# Mutating a minibinder against the phosphohistidine phosphatase SixA

The starting design is a 77-residue helical minibinder set against SixA, a phosphohistidine phosphatase from Pseudomonadota.

Target sequence: MQRIFWRHAQAAWAANDLERPLTEVGRLQAQAAADWLKDQDIDFPLYTSEARRAQETGRYYAEPKQKLSGLNPDGNIAAVYAALAQIQDETAVIVGHLPWLGKIVGEFLEKPSGYIEVNTAEIFWLEQKDGIWQLKGHFAG

Starting design: MSDLEKLKLKFSKEISEEQFEGLLKLFGNPDSISSAEKLFDSFVNFKKTGEIEIPEFFSKSEKEENKKAIKEVVKLK

Modelled complex:
């Protein structure tokens, strides 16, 4: 099983949080991250939260197969795990948000803190073999 | 009310309008409205105690950027 966790790129403020667009810097970040995915010959189905900034980030790589409300910002960790469990694909790219993205990756990689710091547009490519998650690739954002 | 109007109202007794607009301009990339609220809480706490405590889930660069923003904006009246 492979999961690529991708924090959304830099976003601007908007009146409503889910409507926040990417900044010009954020668009450059998202394009660079998407180019990295393509250079790895990655062609996995894309999942995002419903947030505009997550959708805009992911669209530099592909059209979302599905938008999952359980991946939305401010969701609880139980909702995030439930949303991840809905993904039936063996391989997936998932655009999401802090803090849950840093907690999921930190827990999967068994970091001592149970958390990792994640920059905007940063990518963590994880592979599970025999119940053990390992880092297969990384893009610093 | 929009999310930003609700946020502004929540802090209206503790944060001036000039300070609120300054924080919006200088705070970088909160991932949610609750993360934004925690940054505004950090600003209010700094005004009260002189200590800046940024939530640990922000990246190292975001923590430094947000600390700098708090120090700049507190100078506005």

The binder's N-terminus lies along the target loop running from W13 to D17. Its central loop, residues 29 to 32, reaches a site lined by the target's R7, H8, R20, R53 and H97, while binder residues 57 to 63 meet the target around P99 and Y115 to N119.

All structures and binding changes here come from computation, not measurement. Each step mutates the best design so far, which I call the template.

## Step 1: D31S

The binder's D31 forms a salt bridge with the target's R7, packs against H8, H97 and L98, and hydrogen-bonds with R53 and L98. With serine here, predicted affinity falls far below the template's. No reliable pose emerges, plausibly because a short, neutral side chain cannot replace a carboxylate in such basic surroundings.

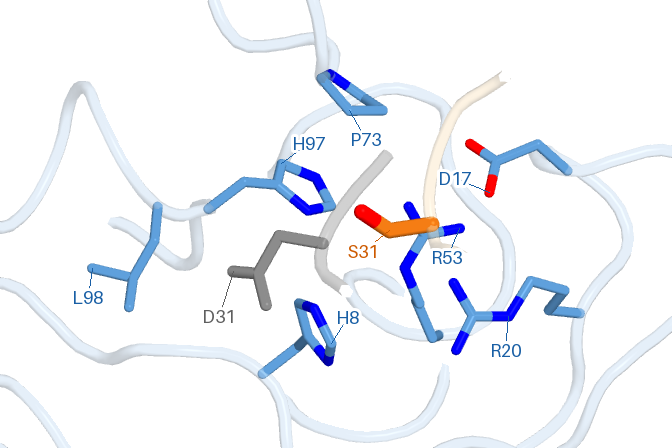
D31S near the target's H8, R20, R53 and H97, with the old side chain gray, the new one orange and target residues blue. Here and below, any dashes link polar atoms that lie close in one sampled model; the text counts only contacts that most of the models share.

## Step 2: S59P

Binder S59, in the loop before helix 4, hydrogen-bonds to the target's N119. Under S59P, modelled binding is severely impaired. Proline lacks the hydroxyl and restricts the backbone, but without a dependable pose I cannot say whether either matters.

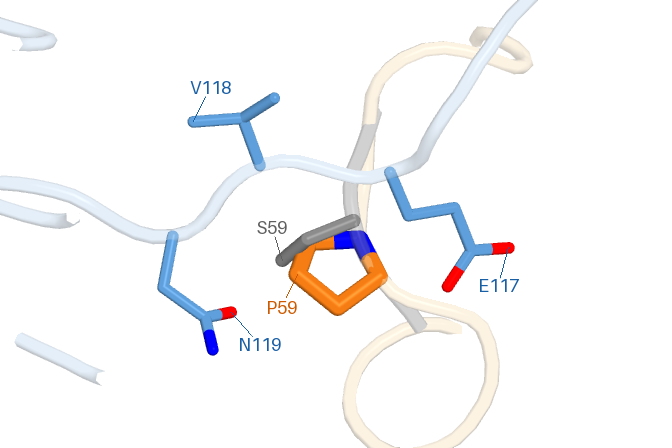
S59P beside target residues E117, V118 and N119.

## Step 3: S59P and K60S

The same proline comes with a mutation of binder K60, whose backbone hydrogen-bonds to the target's E117. My read on the pair is a probable large loss in predicted affinity. The placement is again uncertain. Serine does not rescue the proline, and its own effect remains unknown.

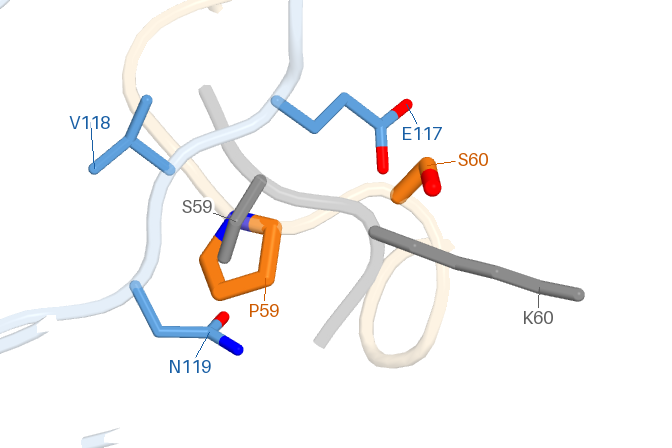
S59P and K60S with the target's E117 to N119.

## Step 4: L4K

L4, in the binder's first helix, packs against target W13, A14 and A15 and shares a backbone hydrogen bond with A15. Owing to L4K, the complex is predicted to weaken. Lysine keeps only the A15 contacts, and although binder L7 now reaches W13 and I33 reaches D17, N29 loses the target's T120. A charged side chain probably suits this nonpolar patch less well than leucine.

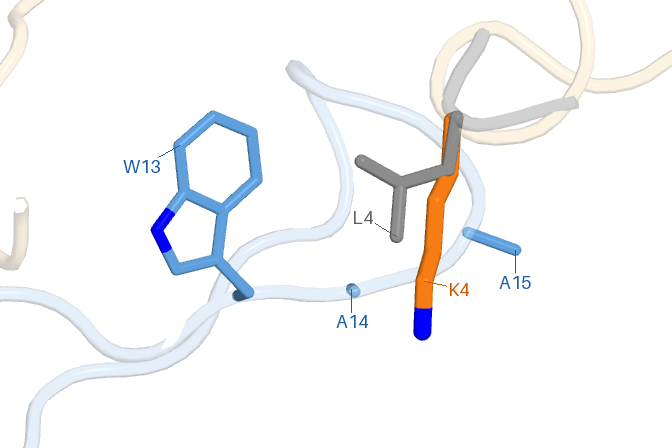
L4K against target residues W13, A14 and A15.

## Step 5: S59R

Arginine replaces the binder serine that bonds to target N119. In the prediction, S59R strongly disfavors binding. Pairing with the target's nearby E117 is conceivable, but no credible pose supports it. The long side chain may simply not fit.

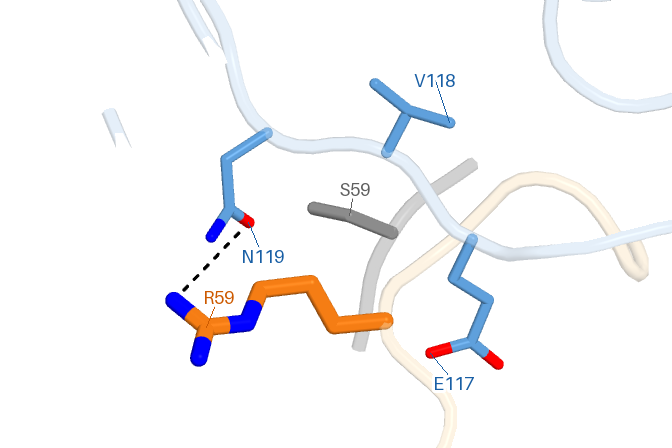
S59R next to the target's E117, V118 and N119.

## Step 6: S2N and E62K

Binder S2 rests against target A15, and E62 in helix 4 forms a salt bridge with target R7. The double variant has a computed affinity far lower than the template's. It finds no convincing pose. I suspect the positive charge now facing R7, though the two mutations cannot be separated.

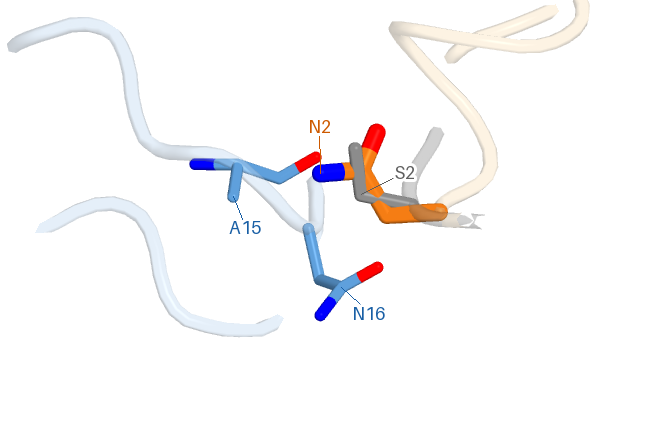
S2N near target residues A15 and N16.

## Step 7: D3K

The binder's D3 packs against target N16, makes backbone hydrogen bonds with A15 and N16, and bonds to the backbone of D17. Predicted binding under D3K is badly impaired, and the binder has no well-defined position. Aspartate is well suited to accepting a hydrogen bond from a backbone amide, which lysine's side chain cannot do.

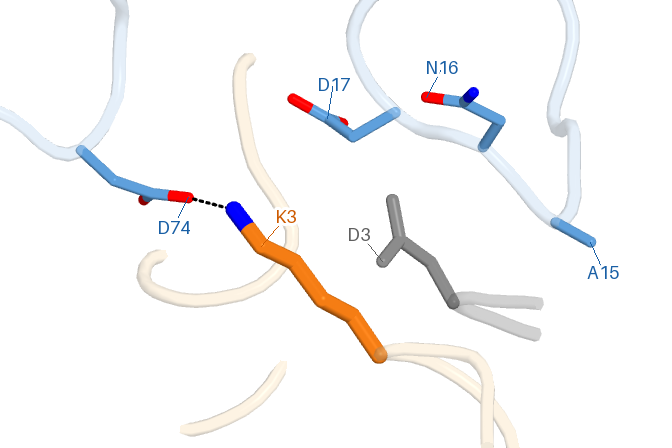
D3K with the target's A15, N16 and D17.

## Step 8: F27L and I33Y

Binder F27 only grazes target W13, while I33, in helix 3, makes a backbone hydrogen bond to target D74. I read this pair as a probable gain in predicted affinity, and it becomes the template.

L27 makes no consistent contact, but Y33 packs against the target's W13, D17 and R20 and hydrogen-bonds with A14 and D17. Binder D31 adds backbone bonds to H8 and R20, while L4 loses A14 and N29 trades contacts with R7 and T120 for packing on A11. Tyrosine's ring and hydroxyl look well matched to this mixed surface, although the gain belongs to the pair.

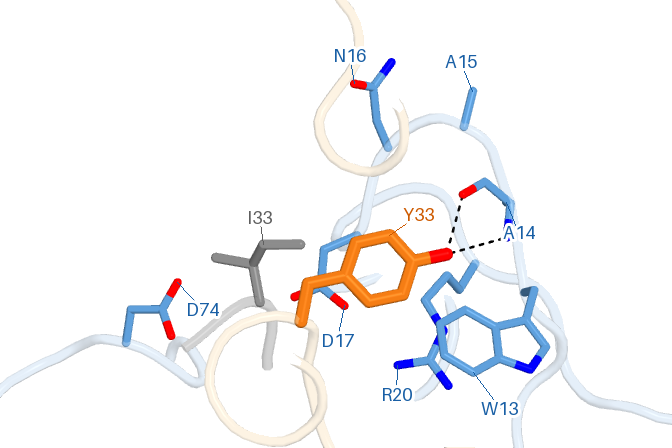
I33Y among target residues W13, A14, D17, R20 and D74.

## Step 9: S59V

On the new template, binder S59 still bonds to target N119. With valine in its place, the modelled complex weakens sharply. Valine has no hydroxyl and branches close to the backbone, but no trustworthy pose is available to show the cause.

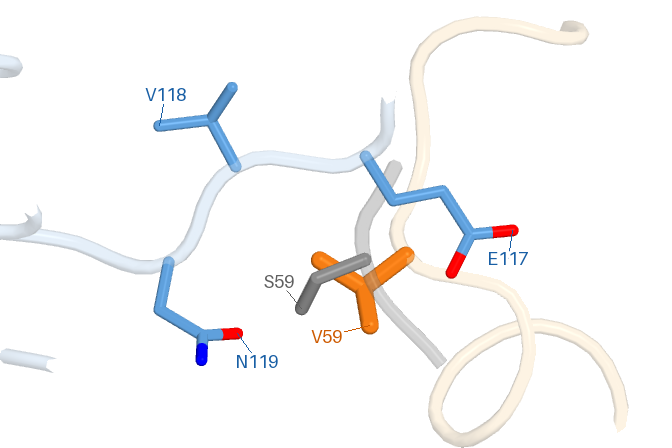
S59V alongside the target's E117, V118 and N119.

## Step 10: S32Q

S32, in the binder's central loop, packs against target P73. Glutamine here is predicted to disfavor binding heavily. The pose becomes unreliable, perhaps because there is little room for a longer side chain between binder D31 and Y33.

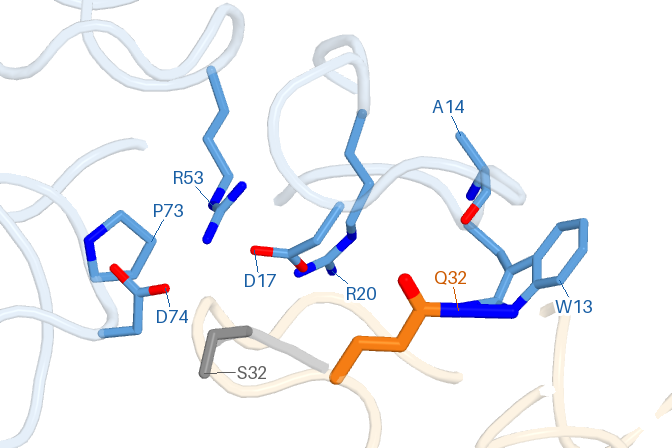
S32Q with target residues R20, R53, P73 and D74.

## Step 11: D3L and D31N

Both mutations replace binder aspartates: D3 along the target's A15 to D17, and D31 among R7, H8, R20, R53, H97 and L98. Predicted affinity drops far beneath the template's, with no settled pose. Asparagine keeps aspartate's shape without its charge, and leucine offers no side-chain hydrogen bonds. Either could be responsible, since both positions proved sensitive when mutated alone.

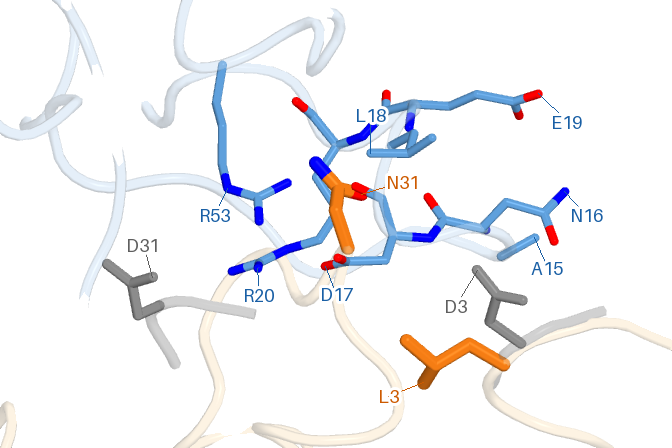
D3L and D31N with the target's A15 to R20 and R53.

## Step 12: D3Y and S59Q

These mutations alter the binder's contacts with target A15 to D17 at one end of the interface and with N119 at the other. Computed binding is greatly impaired, and the placement is doubtful. The result agrees with earlier losses at both positions but isolates neither.

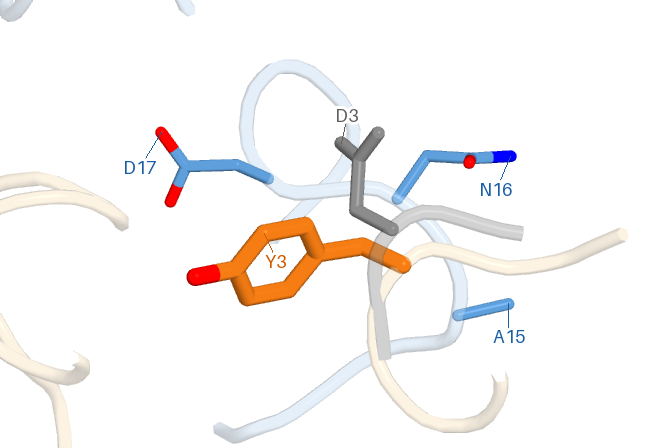
D3Y beside target residues A15, N16 and D17.

## Step 13: K60Y

K60, at the start of the binder's helix 4, makes a backbone hydrogen bond to target E117. My reading is that predicted affinity probably suffers a large loss. Y60 hardly reaches E117, and binder A36 loses its packing on target W13. Lysine's charge may help hold this helix beside the glutamate, even though the bond itself involves backbone.

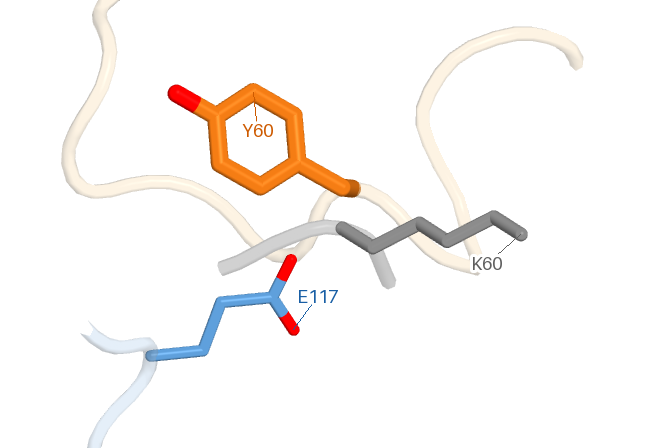
K60Y near the target's E117.

## Step 14: Y33R

Binder Y33 lies against the target's W13, D17 and R20 and bonds with A14 and D17. Owing to Y33R, the predicted complex weakens greatly. Arginine makes only a backbone bond to D74, as isoleucine did, and binder D31 loses its backbone bonds to H8 and R20 despite small gains elsewhere. Since L27 is still present, this supports tyrosine as an important part of the step 8 gain.

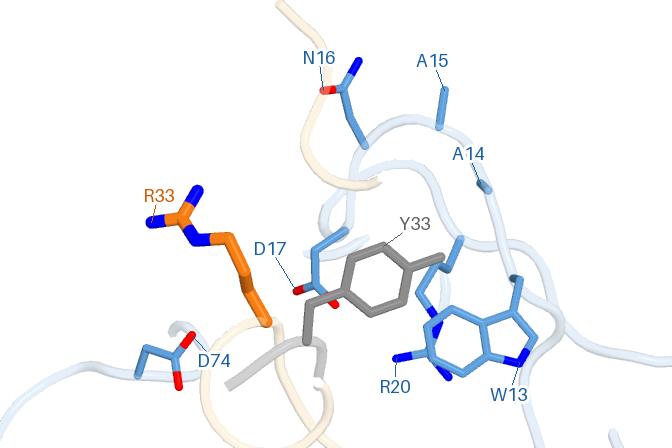
Y33R among target residues W13, A14, D17, R20 and D74.

## Step 15: F57Y

F57, in the loop preceding the binder's helix 4, packs against target P99. F57Y favors binding in the model and joins the template. Y57 covers both L98 and P99, and binder E56 now packs against and hydrogen-bonds to the target's Y115. The new hydroxyl has no evident target partner, so the benefit may come from how the loop sits.

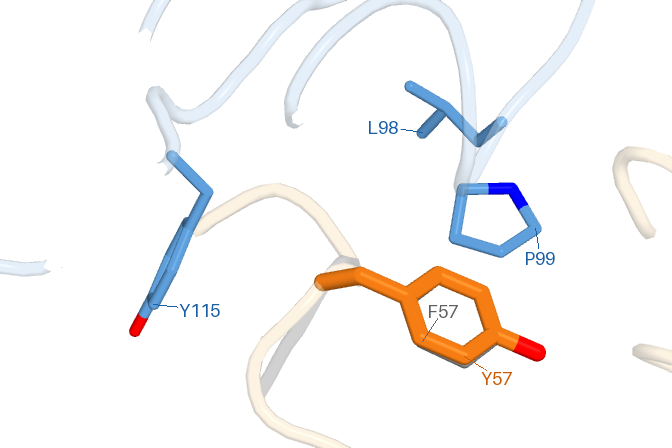
F57Y with the target's L98, P99 and Y115.

## Step 16: S59P

Proline again replaces the binder serine bonded to target N119, now with L27, Y33 and Y57 in place. Predicted affinity rises relative to the template, and the mutation is kept.

P59 packs against the target's L98, E117, V118 and N119, and binder K60 adds packing on E117. Binder D31 and E56 lose packing on H8 and Y115, respectively. The same mutation was very costly in step 2, so its value depends on context. Perhaps the intervening mutations position the loop so that the compact ring can lie against the target.

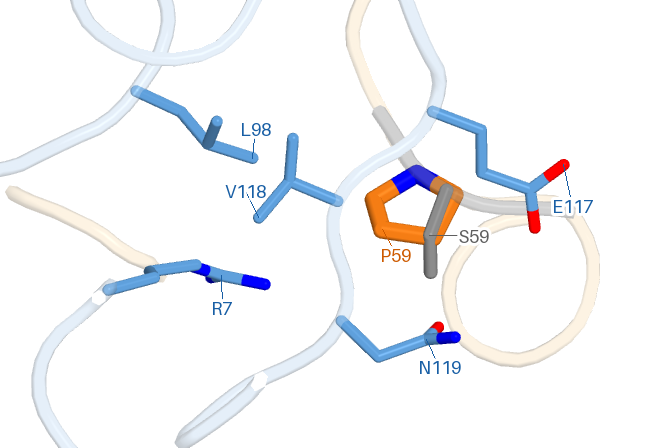
S59P with target residues L98, E117, V118 and N119.

## Step 17: D3F

Binder D3 still engages the target's A15, N16 and D17. Under D3F, binding is expected to be severely impaired. Phenylalanine retains only the backbone bond to A15, while binder L4 loses A15 and L27 loses a contact with W13. Aspartate's polar contacts appear to secure the neighboring N-terminal residues too.

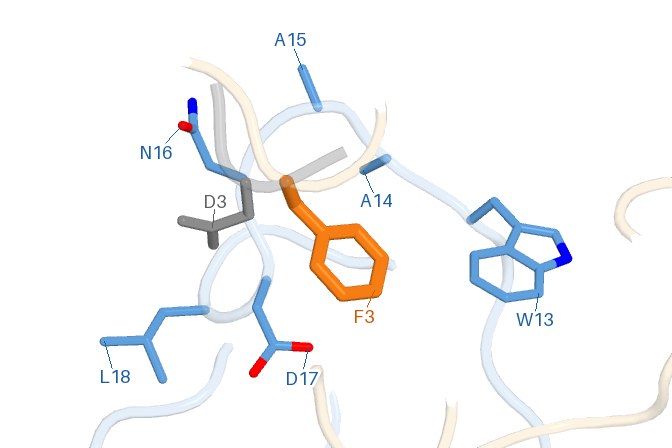
D3F along the target loop from W13 to L18.

## Step 18: P30R

The binder's P30 packs against target W13 and makes a backbone hydrogen bond to R20. I read P30R as a probable steep loss in predicted affinity. R30 merely brushes R20, binder D31 loses packing on R7 and its backbone bond to H8, and Y57 loses L98. Proline probably shapes the loop that presents D31, and a positive charge is likely unwelcome near R20.

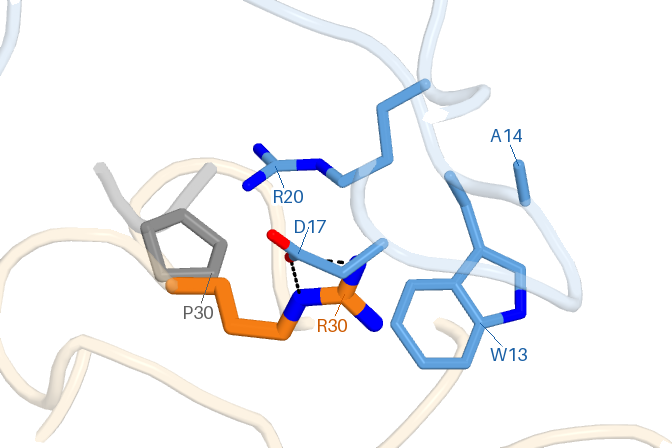
P30R with target residues W13, A14, D17 and R20.

## The final design and what SixA wants

The best design is the step 16 template, carrying F27L, I33Y, F57Y and S59P. Its predicted binding is far better than the starting design's, and its interface is modelled with confidence.

Final design: MSDLEKLKLKFSKEISEEQFEGLLKLLGNPDSYSSAEKLFDSFVNFKKTGEIEIPEYFPKSEKEENKKAIKEVVKLK

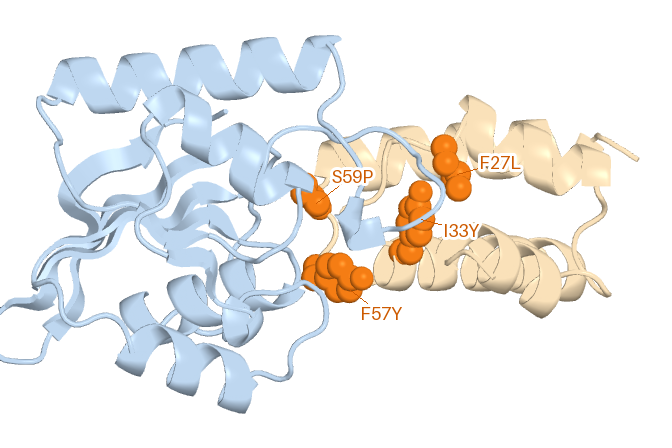
The final complex, with the target pale blue, the binder pale orange and side chains that differ from the start as orange spheres.

The predictions favor an aspartate at binder position 31, facing the target's basic site around R7 and H8, flanked by proline at 30 and a small serine at 32. Along the target's W13 to D17 loop, they favor aspartate at 3 for hydrogen bonding, leucine at 4 for nonpolar packing, and tyrosine at 33 for both.

Across the interface, they favor tyrosine at binder position 57 over the target's L98 and P99, and lysine at 60 beside E117. Proline at 59 helps only with the other three mutations present, among the backgrounds tried. Binder E62 keeps its salt bridge to target R7, though it was never mutated alone.

The modelled results argue against removing either key aspartate, placing positive side chains at binder positions 3, 4, 30 or 33, or using glutamine at 32, arginine or valine at 59, or tyrosine at 60.